# Editing a minibinder against a bacterial DUF2158 protein

A phenylalanine on a loop is the most distinctive residue of this site on a bacterial DUF2158 domain-containing protein. Prolines and acidic residues share its loop, and the neighbouring strands present further aromatic rings.

Target sequence: MSEFSNGEVVRLKSGGPSMTITYIEDTPNPEDIFTPGIPFRVTIFCQWFDSKDALQTAFFYPENLLKV

Starting minibinder: SPELEKAAAELKELALKLARSPPGEHQARLEEMAAKMQKYKDVVSAREMKEVLVEVNEEAGGTEEVKEVLKKAFMIHRYVRAGEENALAAVNQ

The two are predicted to dock like this:
């Protein structure tokens, strides 16, 4: 399955900044928590600095990430 | 575990209060929930939080308005679990 670990540097397959993995948990998408039959998926929280040097955090699915 | 049962009960109580509150009170209720979530961040997983919020949704009527505020609470919990110190601010951005 996922070969991602905390501390690894990744980026989105579609482009964008390099990001550091900070947290990984198996969880539903917030939009789906009330929808029956939607399985839990591994989610990967990443941190990065945006163009204004502000720290940003978000979560992504492993299939959308590339190790840098 | 007794700690998980206590944490889930406290979170459920706050989530019911949130779900039953008018929109103008949601920010304050979410602040209360975020603080409780921080207290129990290593006890309550995303799986357990989902279970709590599903129960609350059913008990609070399951309207689209209830679901939307509970989804926001779930997102806040995800950021708390990830170690974000100001999870509510992160979700509001």
């Amino acid at each position: 399955m996922s070969e991602f670990s905390n501390g690894e540097v990744v980026r989105l397959k579609s482009g964008g900044p390099s990001m550091t993995i900070t947290y990984i948990e198996d969880t539903p998408n917030p939009e789906d928590i009330f929808t029956p039959g939607i399985p839990f998926r591994v989610t990967i929280f990443c941190q990065w600095f945006d163009s204004k040097d502000a720290l940003q955090t978000a979560f992504f699915y492993p299939e959308n990430l590339l190790k840098v | 575990s007794p700690e998980l049962e206590k944490a889930a009960a406290e979170l459920k109580e706050l989530a019911l209060k949130l779900a039953r509150s008018p929109p103008g009170e949601h920010q304050a209720r979410l602040e209360e929930m975020a603080a409780k979530m921080q207290k129990y961040k290593d006890v309550v997983s995303a799986r357990e939080m989902k279970e709590v919020l599903v129960e609350v949704n059913e008990e609070a009527g399951g309207t689209e308005e209830v679901k939307e505020v509970l989804k926001k609470a779930f997102m806040i919990h995800r950021y708390v679990r990830a170690g974000e110190e100001n999870a509510l601010a992160a979700v509001n951005q």

All structures and outcomes here were computed, not measured, and real binding may differ.

Binder helices 3 and 4 initially gathered around that phenylalanine, target F34, while helix 4 continued past target P30 and E31 to the strand residues Y23, F45 and F59. Each step edited the template, meaning the best design so far.

## Step 1: K67M

With K67M, binding was predicted to be comparable. Lysine and methionine at this helix 4 position both lay against target F34, suggesting that either long side chain could supply the contact. The template kept K67.

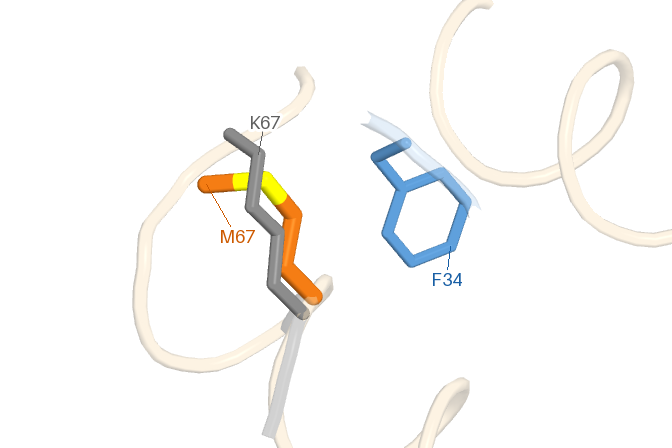
K67M beside target F34, with the old side chain gray, the new one orange and target residues blue. Here and below, any dashes link polar atoms that lie close in one sampled model; the description keeps to bonds found in a majority of the models.

## Step 2: A46L and V54R

The A46L and V54R substitutions greatly reduced predicted affinity. In helix 3, A46 had touched target T27 and made a backbone hydrogen bond to target E25, while V54 rested on target F34. The variant could not be placed reliably and was dropped. Crowding by leucine or a charge beside the ring might have been responsible.

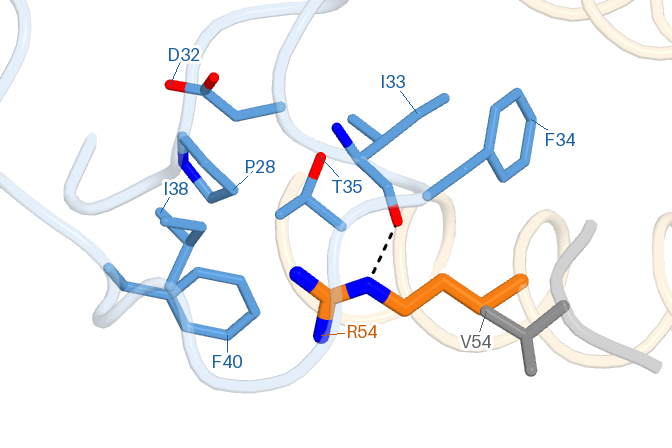
V54R among target residues including I33, F34 and F40.

## Step 3: L53R and K71R

Computed affinity following L53R and K71R turned out far lower. L53 in helix 3 had only grazed target I33 and F34, whereas K71 in helix 4 lay against both and formed a salt bridge with target E31. No dependable complex emerged to show which arginine was at fault, and neither was kept.

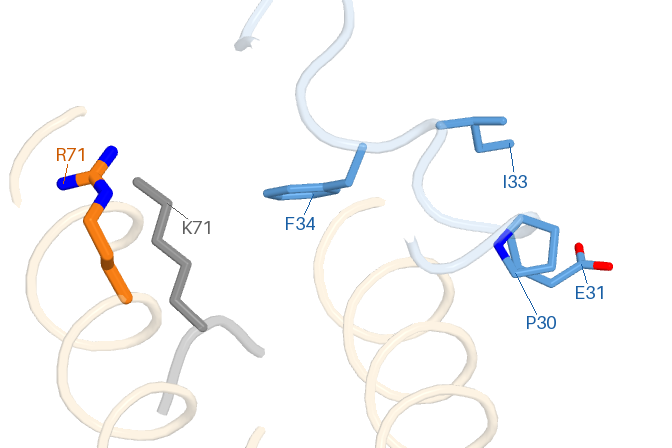
K71R with target P30, E31, I33 and F34.

## Step 4: M75R

Once M75R was made, binding was expected to be better. The helix 4 methionine had touched target P30 and F59. Arginine retained the proline contact and traded the ring for a salt bridge with target E31, a plausible source of the gain. Nearby, binder Y79 reached target F59, and binder R78 lost its hydrogen bond to target T43. This design became the template.

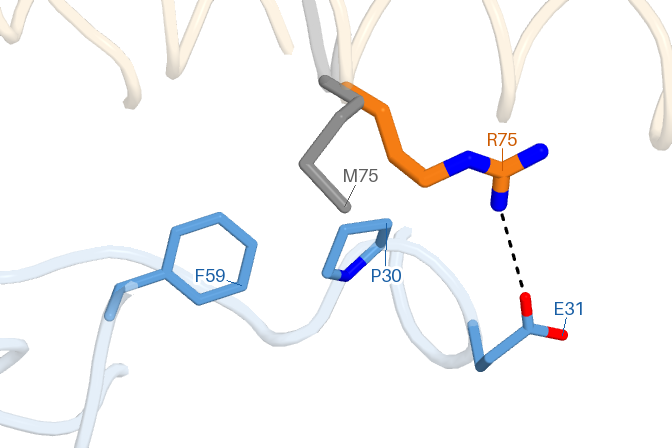
M75R with target P30, E31 and F59.

## Step 5: K41R and N86D

The K41R and N86D substitutions enhanced modelled affinity. Neither position, in helix 2 and a loop respectively, made steady contact with the target before or after. Binder K71 gained a hydrogen bond to the backbone of target E31, but the contacts did not explain how the edits helped. Both were carried forward.

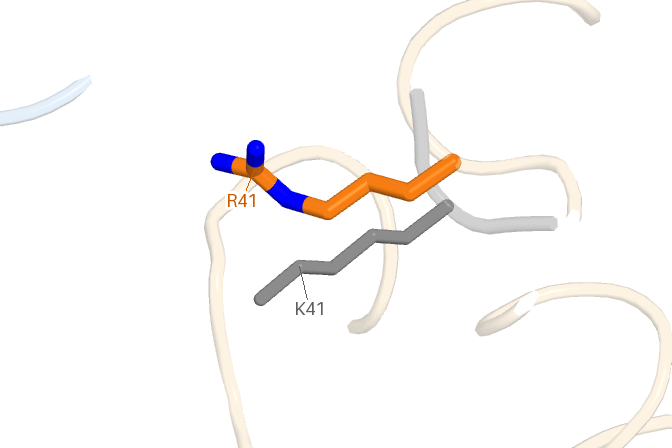
K41R, with no target residue near enough to be drawn.

## Step 6: K67M and R81H

Predicted affinity following K67M and R81H was much lower. Binder position 67 still touched target F34. In helix 4, histidine stayed against target Y23 but lacked the arginine's hydrogen bond to it and its salt bridge with target E25. Since K67M alone had been neutral earlier, the shorter, largely uncharged histidine was the likelier cause. The template stood.

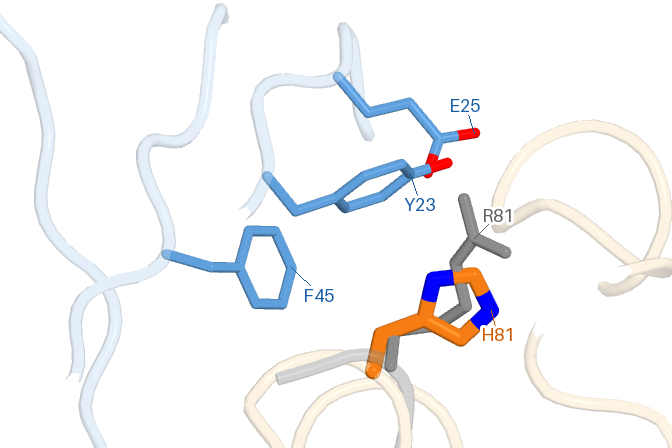
R81H with target Y23, E25 and F45, the old binder overlaid on the new pose.

## Step 7: A46P and V66T

With A46P and V66T, the model indicated better binding. Proline gave up the alanine's backbone hydrogen bond to target E25 and nestled against both E25 and T27. Binder R81 added packing against target E25 and a backbone hydrogen bond to target Y23. Proline's rigid ring may have suited the start of helix 3, although V66T in helix 4, which had no steady target contact in either form, could also have contributed. Both edits entered the template.

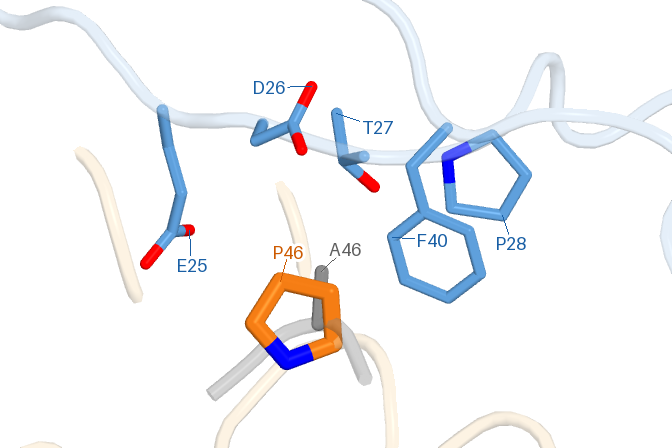
A46P among target residues including E25, T27 and F40.

## Step 8: F74L and R78Y

The F74L and R78Y substitutions reduced predicted affinity. In helix 4, leucine preserved the phenylalanine's contacts with target P30 and I33 but missed P28. Tyrosine kept the arginine's contacts with target P30 and F59, added T27, P28 and F45, and hydrogen-bonded to the P28 backbone. This broader footprint may have failed to offset the lost ring at binder position 74, but the edits were not separated. Both were discarded.

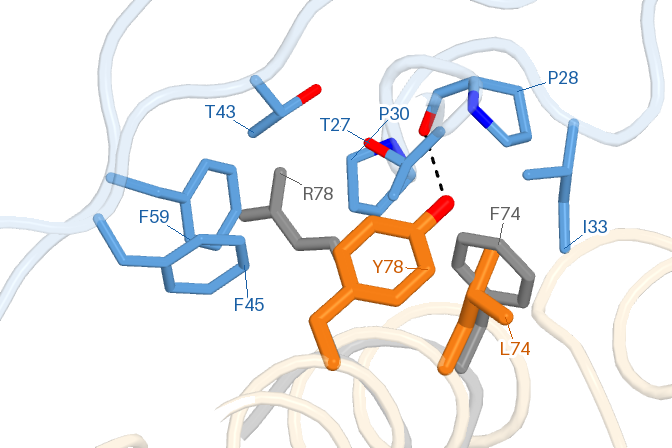
R78Y and F74L with target residues including P28, P30, I33 and F59.

## Step 9: P46A and N92A

Modelled affinity following P46A and N92A turned out lower. Restoring binder A46 recovered its backbone hydrogen bond to target E25, but binder R81 lost the contacts gained in step 7. Position 92, in helix 5, had no steady target contact either way. The reversal supported a role for proline without isolating it, and the template was retained.

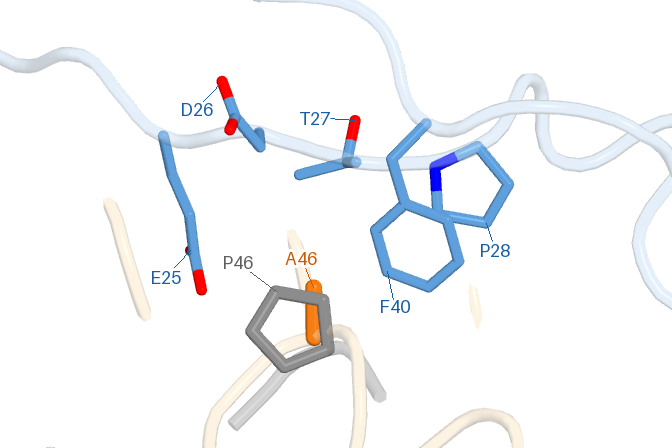
P46A among target residues including E25, T27 and F40.

## Step 10: K71A and R81F

When K71A and R81F were made, binding was predicted to be far poorer. Binder K71 and R81 had formed salt bridges with target E31 and E25 respectively, along with hydrogen bonds and packing. Neither replacement side chain could provide those polar interactions, which may explain why no convincing bound arrangement was found. The pair was rejected.

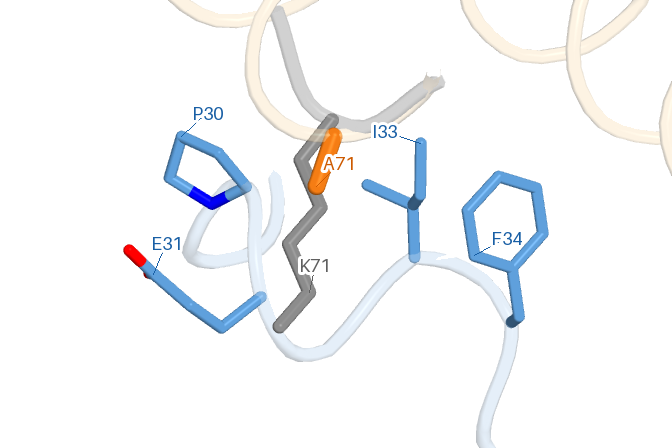
K71A with target P30, E31, I33 and F34.

## Step 11: A19V and Y79L

The A19V and Y79L substitutions were about neutral for computed affinity. Position 19 in helix 1 made no lasting contact, while leucine in helix 4 covered target F45 and F59 as tyrosine had. A nonpolar side chain seemed sufficient for these rings. The template was unchanged.

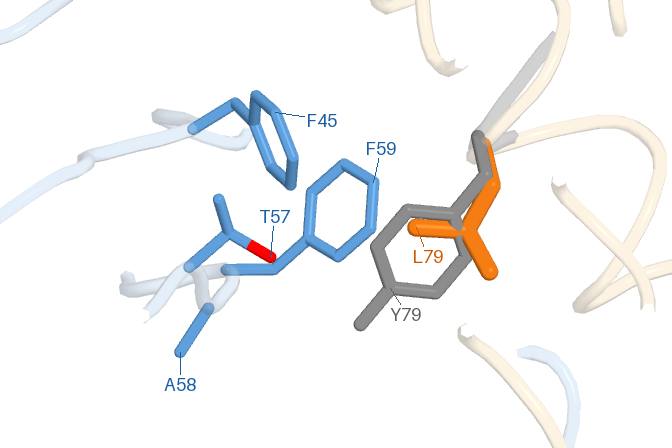
Y79L with target F45, T57, A58 and F59.

## Step 12: N57A

Predicted affinity following N57A was essentially unchanged. Alanine in helix 3 still touched target F34, so the asparagine's amide probably added little. The template kept N57.

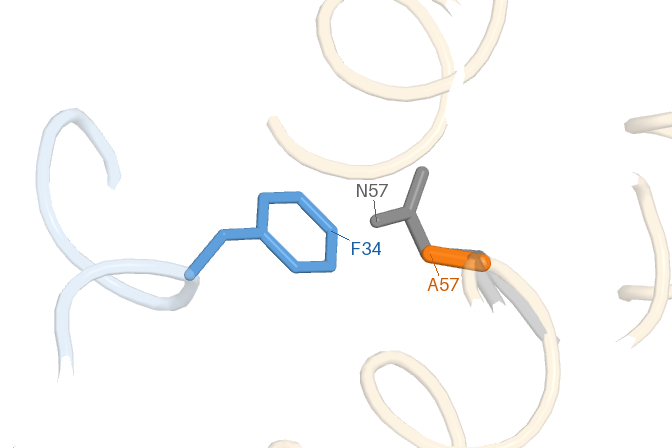
N57A beside target F34.

## Step 13: L70S

With L70S, binding was expected to be comparable. Although small and polar, serine maintained the helix 4 leucine's contact with target F34. The other binder residues around that ring may have made leucine's bulk dispensable. The edit was not adopted.

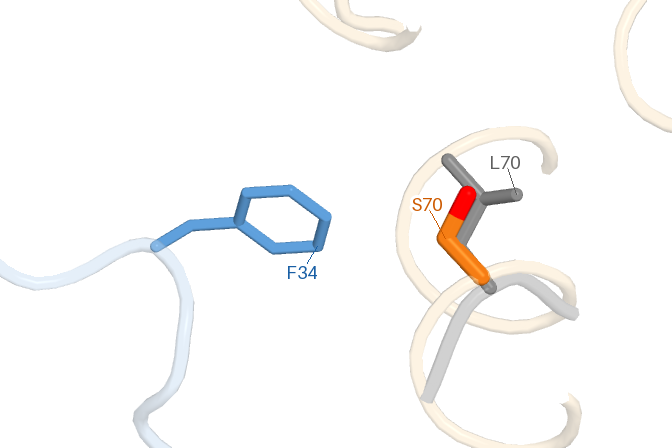
L70S beside target F34.

## Step 14: R75W

The R75W substitution was roughly neutral with respect to modelled affinity. Tryptophan stayed on target P30, replaced the salt bridge to target E31 with a hydrogen bond, and reached target F59. Extra packing may have balanced the lost charge, and both residues offered that glutamate a polar partner, which the original methionine could not. The template kept R75.

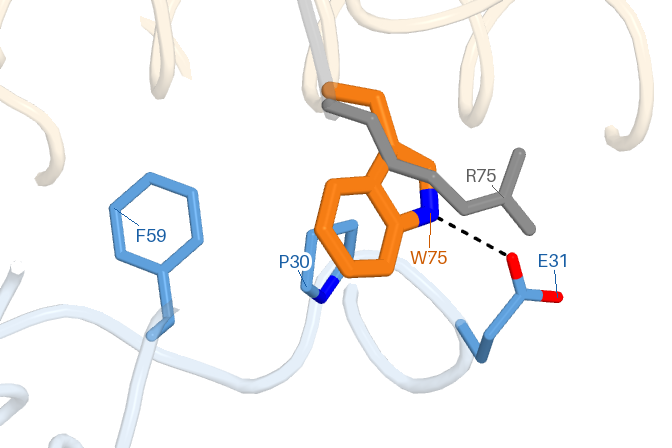
R75W with target P30, E31 and F59.

## Step 15: Y79K and E85R

Computed affinity following Y79K and E85R turned out lower. Lysine lost the tyrosine's hold on target F45 and F59, and binder K71 and R81 each shed a backbone hydrogen bond. Binder loop position 85 made no steady contact before or after. Given the tolerance of leucine in step 11, a charge facing the aromatic patch was the more plausible problem. Neither edit was kept.

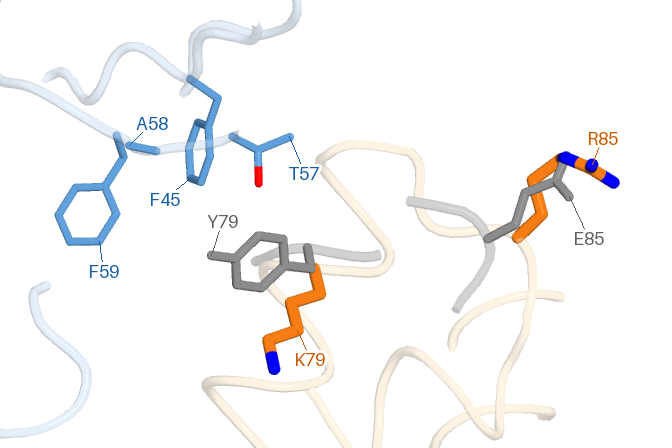
Y79K and E85R with target F45, T57, A58 and F59.

## Step 16: F74R

With F74R, the model indicated much poorer binding. Arginine hydrogen-bonded to target T27 and the backbone of P28 and N29, and still touched I33, but no longer lay against the prolines. Binder K71 also lost its salt bridge with target E31. New polar contacts apparently could not replace a ring on this nonpolar surface, and the template stood.

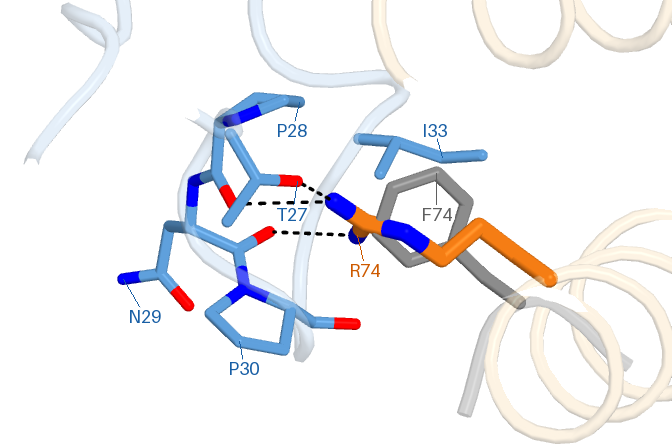
F74R with target T27, P28, N29, P30 and I33.

## Step 17: F74I

The F74I substitution reduced predicted affinity. Like leucine in step 8, isoleucine reached target P30 and I33 but not P28, and binder K71 lost its hydrogen bond to the target E31 backbone. Staying nonpolar appeared less costly than adding charge, yet only phenylalanine spanned both prolines. The template kept F74.

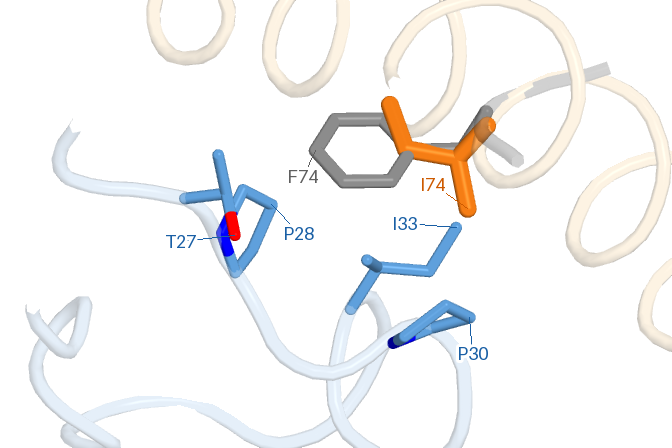
F74I with target T27, P28, P30 and I33.

## The resulting design

The best design came from step 7 and carried K41R, A46P, V66T, M75R and N86D. It was predicted to bind far better than the starting design, with a confidently modelled interface.

Final sequence: SPELEKAAAELKELALKLARSPPGEHQARLEEMAAKMQKYRDVVSPREMKEVLVEVNEEAGGTEETKEVLKKAFRIHRYVRAGEEDALAAVNQ

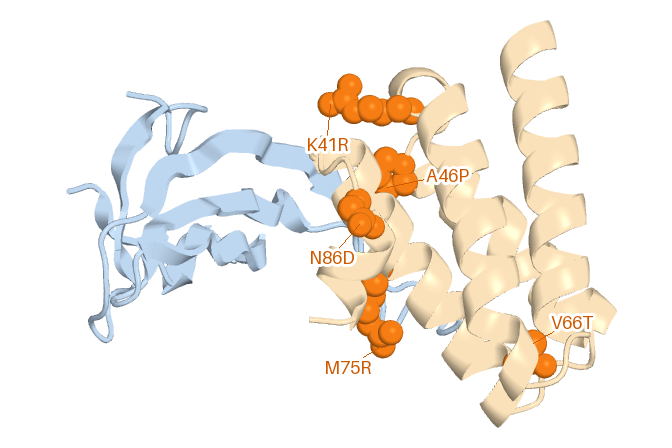
The final complex, with the target pale blue, the binder pale orange and side chains that differ from the start as orange spheres.

## What this target wants from a binder

The predictions favored a helix 4 that combined nonpolar packing with long, positively charged side chains. Binder F74 spanned target P28, P30 and I33, while binder K71 paired with target E31 and binder R81 with target E25 and Y23, although those two basic residues were only edited alongside others. Binder position 75 did best with arginine or tryptophan, each able to touch target P30 and bond to E31. Binder position 79 suited tyrosine or leucine against target F45 and F59, and proline appeared preferable at binder position 46.

Around target F34, binder positions 57, 67 and 70 each tolerated the replacement tried. The predictions disfavored aliphatic residues and especially arginine at binder position 74. They also went against designs that replaced K71 or R81, put lysine at 79, or brought arginine to 53 or 54.